# Mutating a minibinder against a Paenibacillus DUF1934 protein

The target is a DUF1934 domain-containing protein from Paenibacillus.

Target sequence: MTDTHSTAGRERVRISLSSANGSEPATRQQLAGELYRKGSSTYLRYEELPDAGMGRTVTTMRIDPSGLRIIRQGDVQFEQTFRAGTRHLGYIQTPQGRLEIETVTHSFAFREGSGSLLPLHVQWSYDLSVMGEEAGCFRIELTAARELTP

Starting binder sequence: MRRYRLLFDFLEKVFGVSEKFFDLFADILAGMSEESFARFFDRQSGGRFSEEEWEEAWRDLQEFRRERQ

Modelled complex:
């Protein structure tokens, strides 16, 4: 018996992640992960790909109608909240180096599938500063869809 | 030897960044304008690099930026 479409427990998803800085072409990744609900929040959890340059790192996103929080654990340690109109200070930490960062979030939106959580679409944008210097204006788009097993 | 030699040397000497994490840190810096990177480089390097080395590091960053497309 499969309960993969149930609201109880964890569901395997395919994640499409797009990131664009200013007018530059977007970079794109395809990832496999898990989606689950806990309380009023939706959680997405996945291992970062080797080409992301993050070593062995697991990313968890907590998503709700007002914003999201990204938590990275492993070789890269990072925790940042994105809510429209808010500023957050933090660090990107690795075993050999860290950078102090600031984000100012301009927009956040998410959409769910009709009558279900999937497909899930999340978009947000922010300005990034690194050690007090402007380092770009990013627009992020995430889509998660049910991973079907034939 | 690794491409982007001066940029890597800067990240290694100033921040202790290993080759394993070079792409992550370089990608973060790649969003900076020339002026922002010049201030960042000057402040963080503390005079450890010559003007010629700064110019090479900036060229390395621009090459990295183009190639990660």
């Amino acid at each position: 018996m499969t309960d993969t479409h149930s609201t109880a427990g964890r569901e395997r998803v395919r994640i499409s992640l797009s990131s664009a800085n200013g007018s530059e072409p977007a970079t794109r990744q395809q990832l496999a992960g898990e989606l689950y609900r806990k309380g009023s929040s939706t959680y997405l959890r996945y291992e970062e790909l080797p080409d992301a340059g993050m070593g062995r790192t697991v990313t968890t996103m907590r998503i709700d109608p007002s914003g999201l929080r990204i938590i990275r654990q492993g070789d890269v340690q990072f925790e940042q909240t994105f809510r429209a109109g808010t500023r957050h200070l933090g660090y990107i930490q690795t075993p050999q180096g860290r950078l102090e960062i600031e984000t100012v979030t301009h927009s956040f939106a998410f959409r769910e599938g009709s009558g279900s959580l999937l497909p899930l679409h999340v978009q947000w944008s922010y300005d990034l500063s690194v050690m007090g210097e402007e380092a770009g204006c990013f627009r992020i788009e995430l889509t998660a869809a049910r991973e079907l097993t034939p | 030897m690794r491409r982007y030699r001066l940029l890597f040397d800067f990240l290694e000497k100033v921040f202790g960044v290993s080759e394993k994490f070079f792409d992550l840190f370089a990608d973060i810096l790649a969003g900076m304008s020339e002026e922002s990177f010049a201030r960042f480089f000057d402040r963080q390097s503390g005079g450890r690099f010559s003007e010629e080395e700064w110019e090479e590091a900036w060229r390395d960053l621009q090459e990295f930026r183009r190639e990660r497309q």

All structures and binding outcomes here are computed predictions, not measurements.

## F15N/F21L

Binder F15 rests on target L99, and binder F21 on target M54, D75, T94 and P95. Is predicted binding gained or reduced with F15N/F21L?

Result: Greatly reduced, so the starting design remains the running best. The candidate has no reliable bound position. Removing two aromatic rings probably costs too much hydrophobic contact, though their effects cannot be separated.

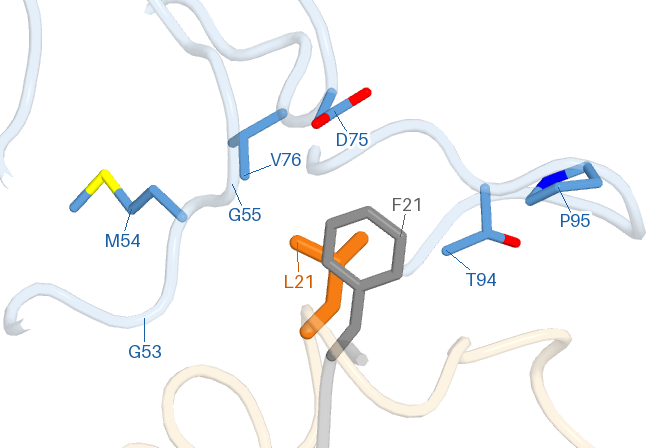
F21L near target M54, D75, T94 and P95, with the old side chain gray, the new one orange and target residues blue. In every panel, a dashed line is a polar contact in that particular model; some don't hold up in repeat predictions, and the text doesn't count them.

## F15M/I28E

Binder F15 touches target L99, while binder I28, in helix 2, meets target I92, L99 and V130. Does F15M/I28E leave predicted binding better or worse than the running best?

Result: Far worse, and the pair is dropped. No dependable complex emerges. Burying a charged glutamate among hydrophobic side chains is a likely cost, although F15M may contribute.

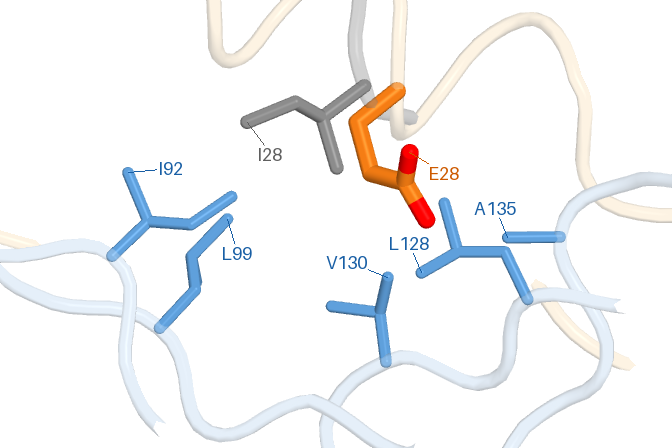
I28E, laid onto the earlier design's pose, beside target I92, L99 and V130.

## F25I/S36M

Binder F25 lies against target T94, G97, R98 and L99; binder S36 grazes target E133 and E134. Is F25I/S36M predicted to be affinity-enhancing, affinity-reducing or affinity-neutral?

Result: Strongly affinity-reducing; neither mutation is kept. The binder's placement becomes uncertain. Isoleucine may cover less surface than the ring, and methionine may crowd the target.

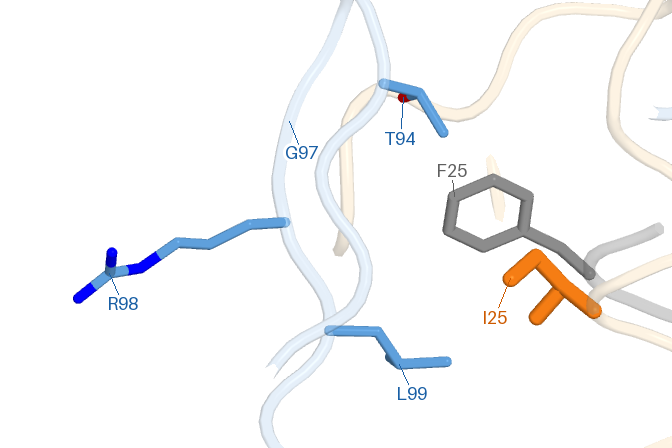
F25I beside target T94, G97, R98 and L99.

## F25N/M32W

Binder F25 covers the target surface around L99, and binder loop residue M32 contacts target V130 and A135. Is F25N/M32W predicted to bind better than, worse than or the same as the running best?

Result: Far worse, and it is discarded. With no trustworthy pose, the reason is a guess: asparagine may give up hydrophobic packing, tryptophan may be too bulky, or both.

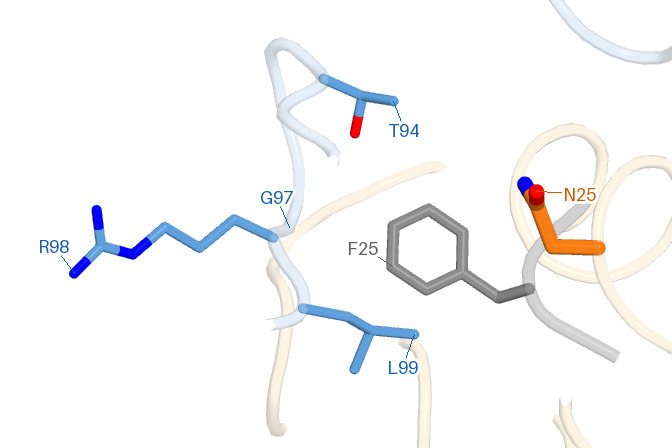
F25N, overlaid on the earlier design's pose, with target T94, G97, R98 and L99.

## K20L/M32A

Binder K20 forms a salt bridge with target D75, and binder M32 leans on target V130 and A135. With K20L/M32A, is the binder predicted to become less sticky toward the target?

Result: Yes, much less sticky, so the running best stands. The candidate finds no convincing placement. Leucine cannot form the salt bridge and alanine lacks methionine's reach; either could matter.

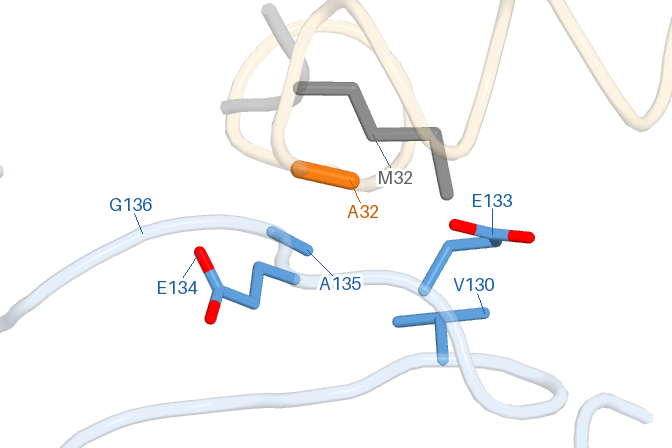
M32A, laid onto the earlier design's pose, near target V130 and A135.

## M32Y/Q44H

Binder M32 sits against target V130 and A135, while binder Q44 only brushes target M131. Is predicted binding gained or reduced with M32Y/Q44H?

Result: Reduced, and both are set aside. Binder Y32 keeps the old partners, hydrogen-bonds to the target's V130 backbone and reaches its E133 and E134; binder H44 remains peripheral. Elsewhere, binder F15 gains target M131 and binder F25 loses target G97. These contacts do not readily explain the decline.

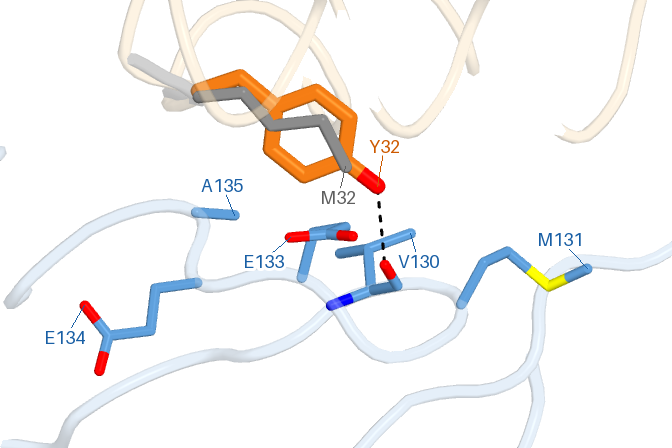
M32Y among target V130, E133, E134 and A135.

## V17Y/L24H

Binder loop residue V17 skims target Q96, and binder L24, in helix 2, touches target M54. Does V17Y/L24H leave predicted binding better or worse than the running best?

Result: Worse; neither is retained. Binder Y17 meets target T94 and L99, binder H24 meets target G53 and M54, and binder F21 gains target V76. However, binder S18 loses its hydrogen bond to target Q96, and binder F25 loses target T94 and G97. The tyrosine may compete with F25, while histidine may be too polar for its surroundings.

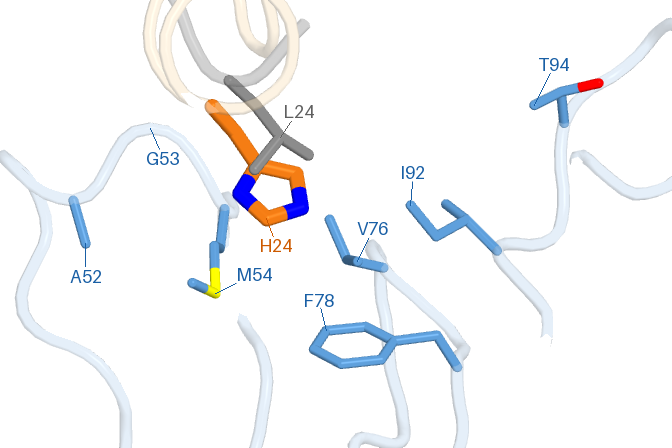
L24H near target G53, M54, V76 and I92.

## F25Y

The ring of binder F25 contacts target T94, G97, R98 and L99. Is F25Y predicted to be affinity-enhancing, affinity-reducing or affinity-neutral?

Result: About affinity-neutral, so the running best is unchanged. Tyrosine stays against target T94 and L99 and hydrogen-bonds to target T94 and the G97 backbone. Those bonds may only repay the cost of taking its hydroxyl out of water.

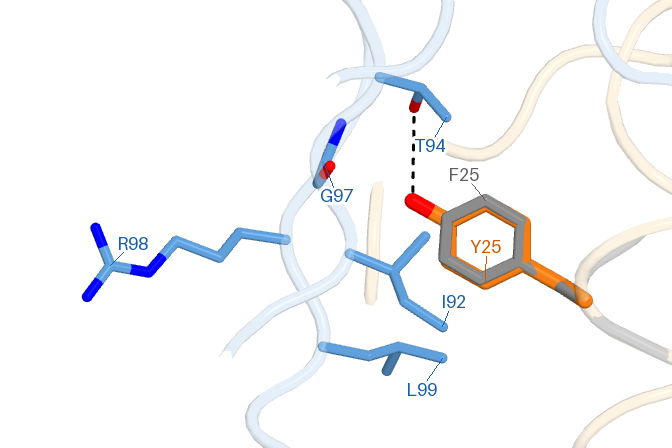
F25Y beside target T94, G97 and L99.

## Q44M

Binder Q44, in helix 3, makes only glancing contact with target M131. Is Q44M predicted to bind better than, worse than or the same as the running best?

Result: About the same, and it is not adopted. Methionine also scarcely reaches target M131, so its greater hydrophobicity probably goes unused.

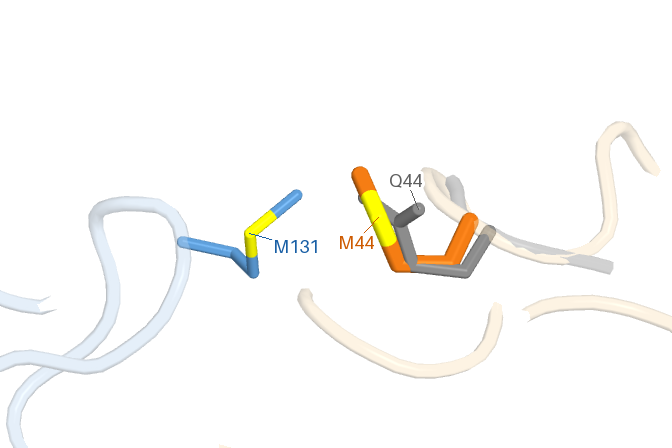
Q44M beside target M131.

## G31T

Binder G31 sits in a loop, lightly touching target N21, A135 and G136. With G31T, is the binder predicted to become less sticky toward the target?

Result: Yes, less sticky, so glycine stays. Threonine hydrogen-bonds to the target's A135 backbone and contacts its F138, while binder S36 bonds to the target's E134 backbone. Added contacts do not explain the loss; perhaps the loop needs a backbone shape that glycine adopts more easily.

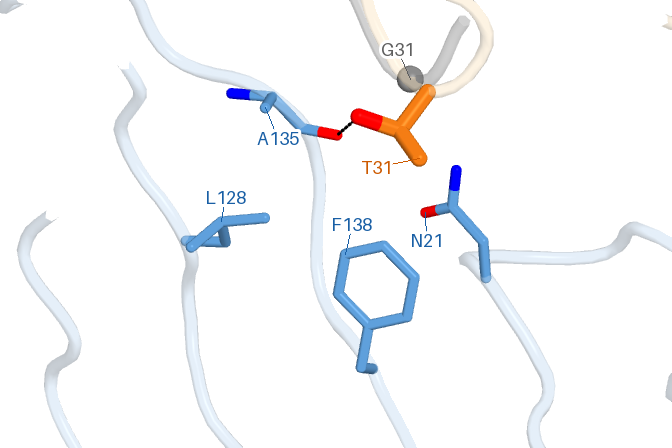
G31T near target N21, A135 and F138.

## S36Y

Binder S36, in helix 3, lies just within reach of target E133 and E134. Is predicted binding gained or reduced with S36Y?

Result: Greatly reduced, and serine stays. The model cannot place this candidate reliably. A large ring may not fit beside these glutamates: light contact need not mean spare room.

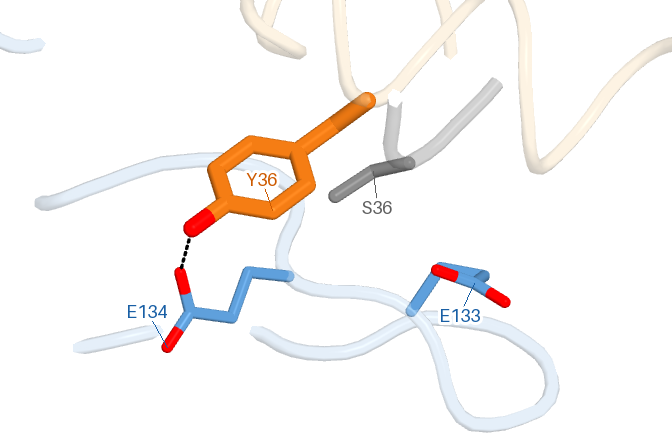
S36Y beside target E133 and E134.

## M32E/F40V

Binder M32 contacts target V130 and A135, and binder F40, in helix 3, rests on target M131 and E133. Does M32E/F40V leave predicted binding better or worse than the running best?

Result: Far worse, and both are dropped. No well-defined complex is predicted. Glutamate plausibly suits neither the hydrophobic partners nor the nearby acids, and valine may leave a gap where the ring sat.

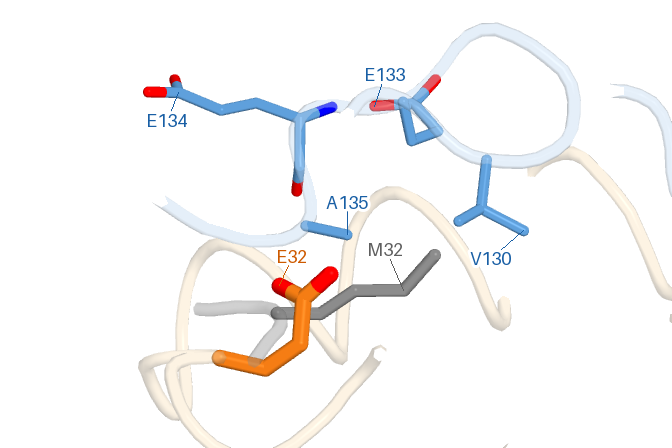
M32E near target V130, E133, E134 and A135.

## F25T/I28V

Binder F25 and I28 share target L99, with the former also touching target T94, G97 and R98, and the latter target I92 and V130. Is F25T/I28V predicted to be affinity-enhancing, affinity-reducing or affinity-neutral?

Result: Strongly affinity-reducing, so the starting design still leads. The bound arrangement is uncertain. Shrinking two neighbors on one helix face probably hollows out the hydrophobic contact.

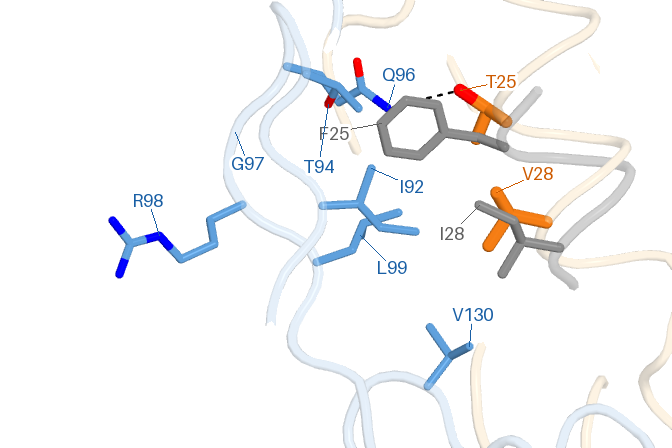
F25T/I28V with target I92, T94, L99 and V130.

## L24F

Binder L24 has target M54 as its packing partner. Is L24F predicted to bind better than, worse than or the same as the running best?

Result: Far better, and it becomes the running best. The ring keeps target M54 and adds target G53, V76, F78 and I92, apparently filling a hydrophobic hollow that leucine underfills.

Binder F15 also gains packing against target T94 and backbone hydrogen bonds to target T94 and Q96. Together these seem to outweigh binder S18's lost bond to target Q96 and binder F21's lost contact with target T94 and P95.

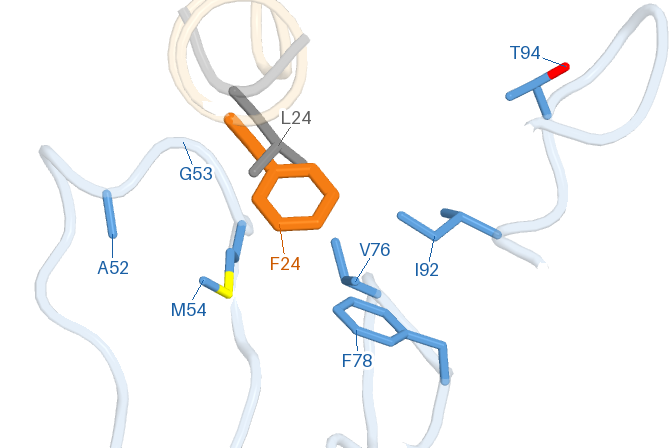
L24F among target G53, M54, V76, F78 and I92.

## G16Q/Q69I

Binder loop residue G16 grazes target P95 and Q96, while the binder's terminal Q69 has no lasting target contact. With G16Q/Q69I, is the binder predicted to become less sticky toward the target?

Result: Yes, much less sticky; the L24F design stands. Binder Q16 brushes target Q96, and binder I69 brushes target P25 and T27. Binder F15 loses its packing on target T94 and its backbone bonds to target T94 and Q96. Replacing the adjacent glycine may distort this backbone, although G16Q is not tested alone.

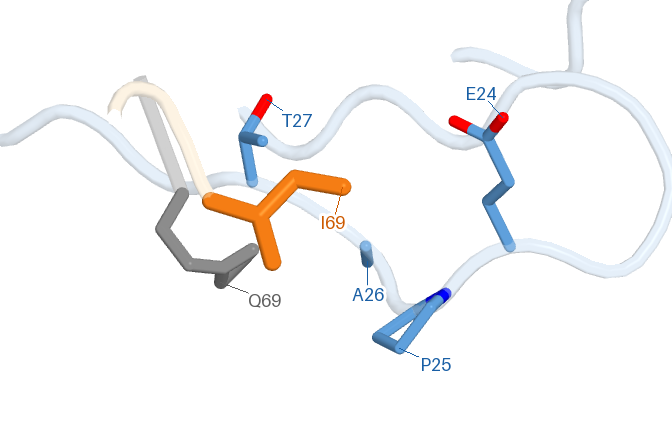
Q69I near target P25 and T27.

## F21R/M32W

Binder F21 now contacts target M54, D75 and V76, and binder M32 still meets target V130 and A135. Is predicted binding gained or reduced with F21R/M32W?

Result: Greatly reduced, and neither is kept. There is no dependable pose to inspect. Arginine's charge may suit the hydrophobic neighbors poorly despite target D75, and tryptophan may overcrowd the loop.

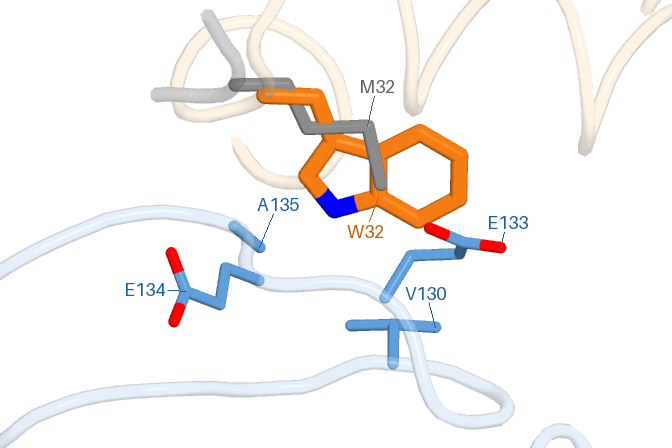
M32W beside target V130, E133, E134 and A135.

## F15Y/F21H

Binder F15, in helix 1, rests on target T94 and L99, and its backbone bonds to target T94 and Q96. Binder F21 touches target M54, D75 and V76. Does F15Y/F21H leave predicted binding better or worse than the running best?

Result: Better, and both join L24F in the running best. Binder Y15 preserves the old contacts, while binder H21 keeps only target M54. The contacts do not explain the gain. More polar rings may suit partly exposed sites, but neither mutation can be credited alone.

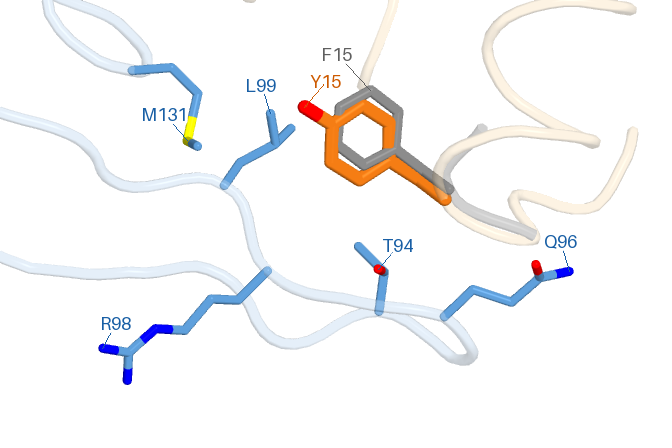
F15Y near target T94, Q96 and L99.

## R65K

Binder R65, in helix 4, forms a salt bridge with target E24. Is R65K predicted to be affinity-enhancing, affinity-reducing or affinity-neutral?

Result: About affinity-neutral, so arginine stays. Lysine makes the same salt bridge, suggesting that either positive side chain serves here.

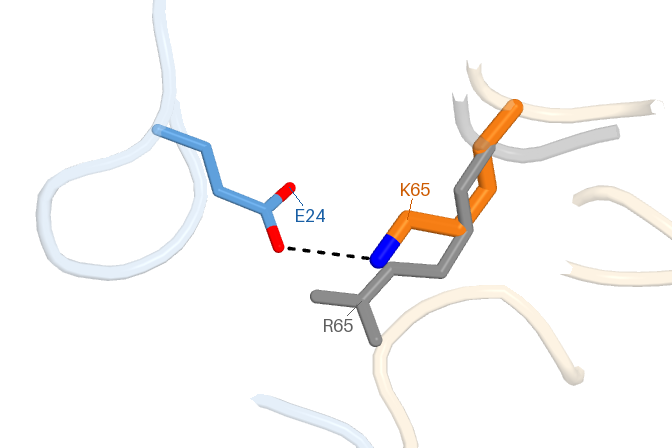
R65K beside target E24.

## D23T/F25Y

Binder D23, in helix 2, skims target D51, A52 and G53, while binder F25 now lies against target I92, T94 and L99. Is D23T/F25Y predicted to bind better than, worse than or the same as the running best?

Result: Better, and both are carried forward. Each new residue keeps its predecessor's contacts. Removing a negative charge near target D51 may ease repulsion. F25Y alone is about neutral in the starting design, but its surroundings have since changed, so the gain belongs to the pair.

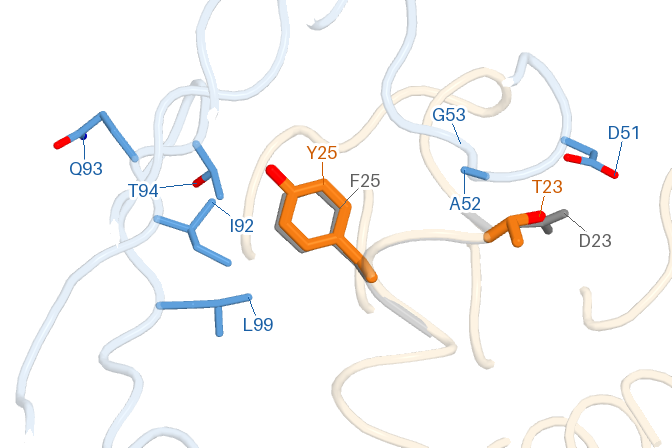
D23T/F25Y with target D51, A52, G53, I92, T94 and L99.

## F15Y/F21H/D23T/L24F/F25Y

The overall best design carries these five mutations. It is predicted to bind far better than the start, with a confidently modelled interface.

Final binder sequence: MRRYRLLFDFLEKVYGVSEKHFTFYADILAGMSEESFARFFDRQSGGRFSEEEWEEAWRDLQEFRRERQ

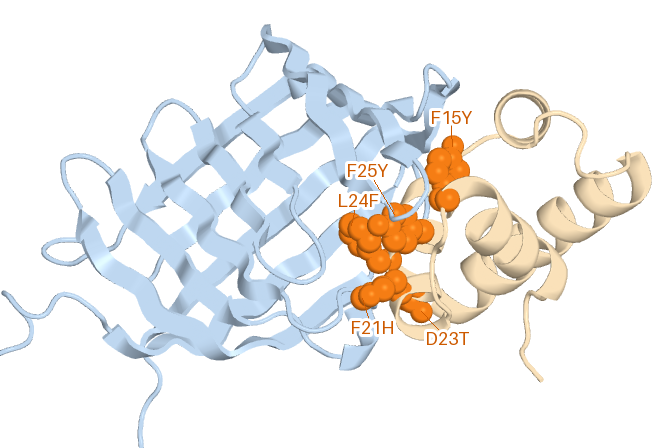
The whole final complex, with the target pale blue, the binder pale orange and side chains that differ from the start as orange spheres.

## What this target wants from a binder

The predictions favor a hydrophobic face on binder helix 2. The clearest preference is phenylalanine at position 24, against target G53, M54, V76 and I92. Binder positions 15 and 25 suit phenylalanine or tyrosine over target T94 and L99, with the backbone of 15 bonding to target T94 and Q96. Binder position 21 accepts histidine and 23 accepts uncharged threonine.

Hydrophobic binder residues I28, M32 and F40 cover the target around V130, M131 and A135, though each is changed only in pairs. Positive side chains complete the modelled interface: binder K20 meets target D75, binder R39 and R43 meet target E133, and arginine or lysine at binder 65 meets target E24.

The predictions disfavor threonine at binder 31 and tyrosine at 36. Less certainly, because the evidence comes from paired mutations, they argue against shrinking the binder's aromatic residues, putting acids at 28 or 32, enlarging M32 and replacing G16. Extra hydrogen bonds alone do not ensure better predicted binding.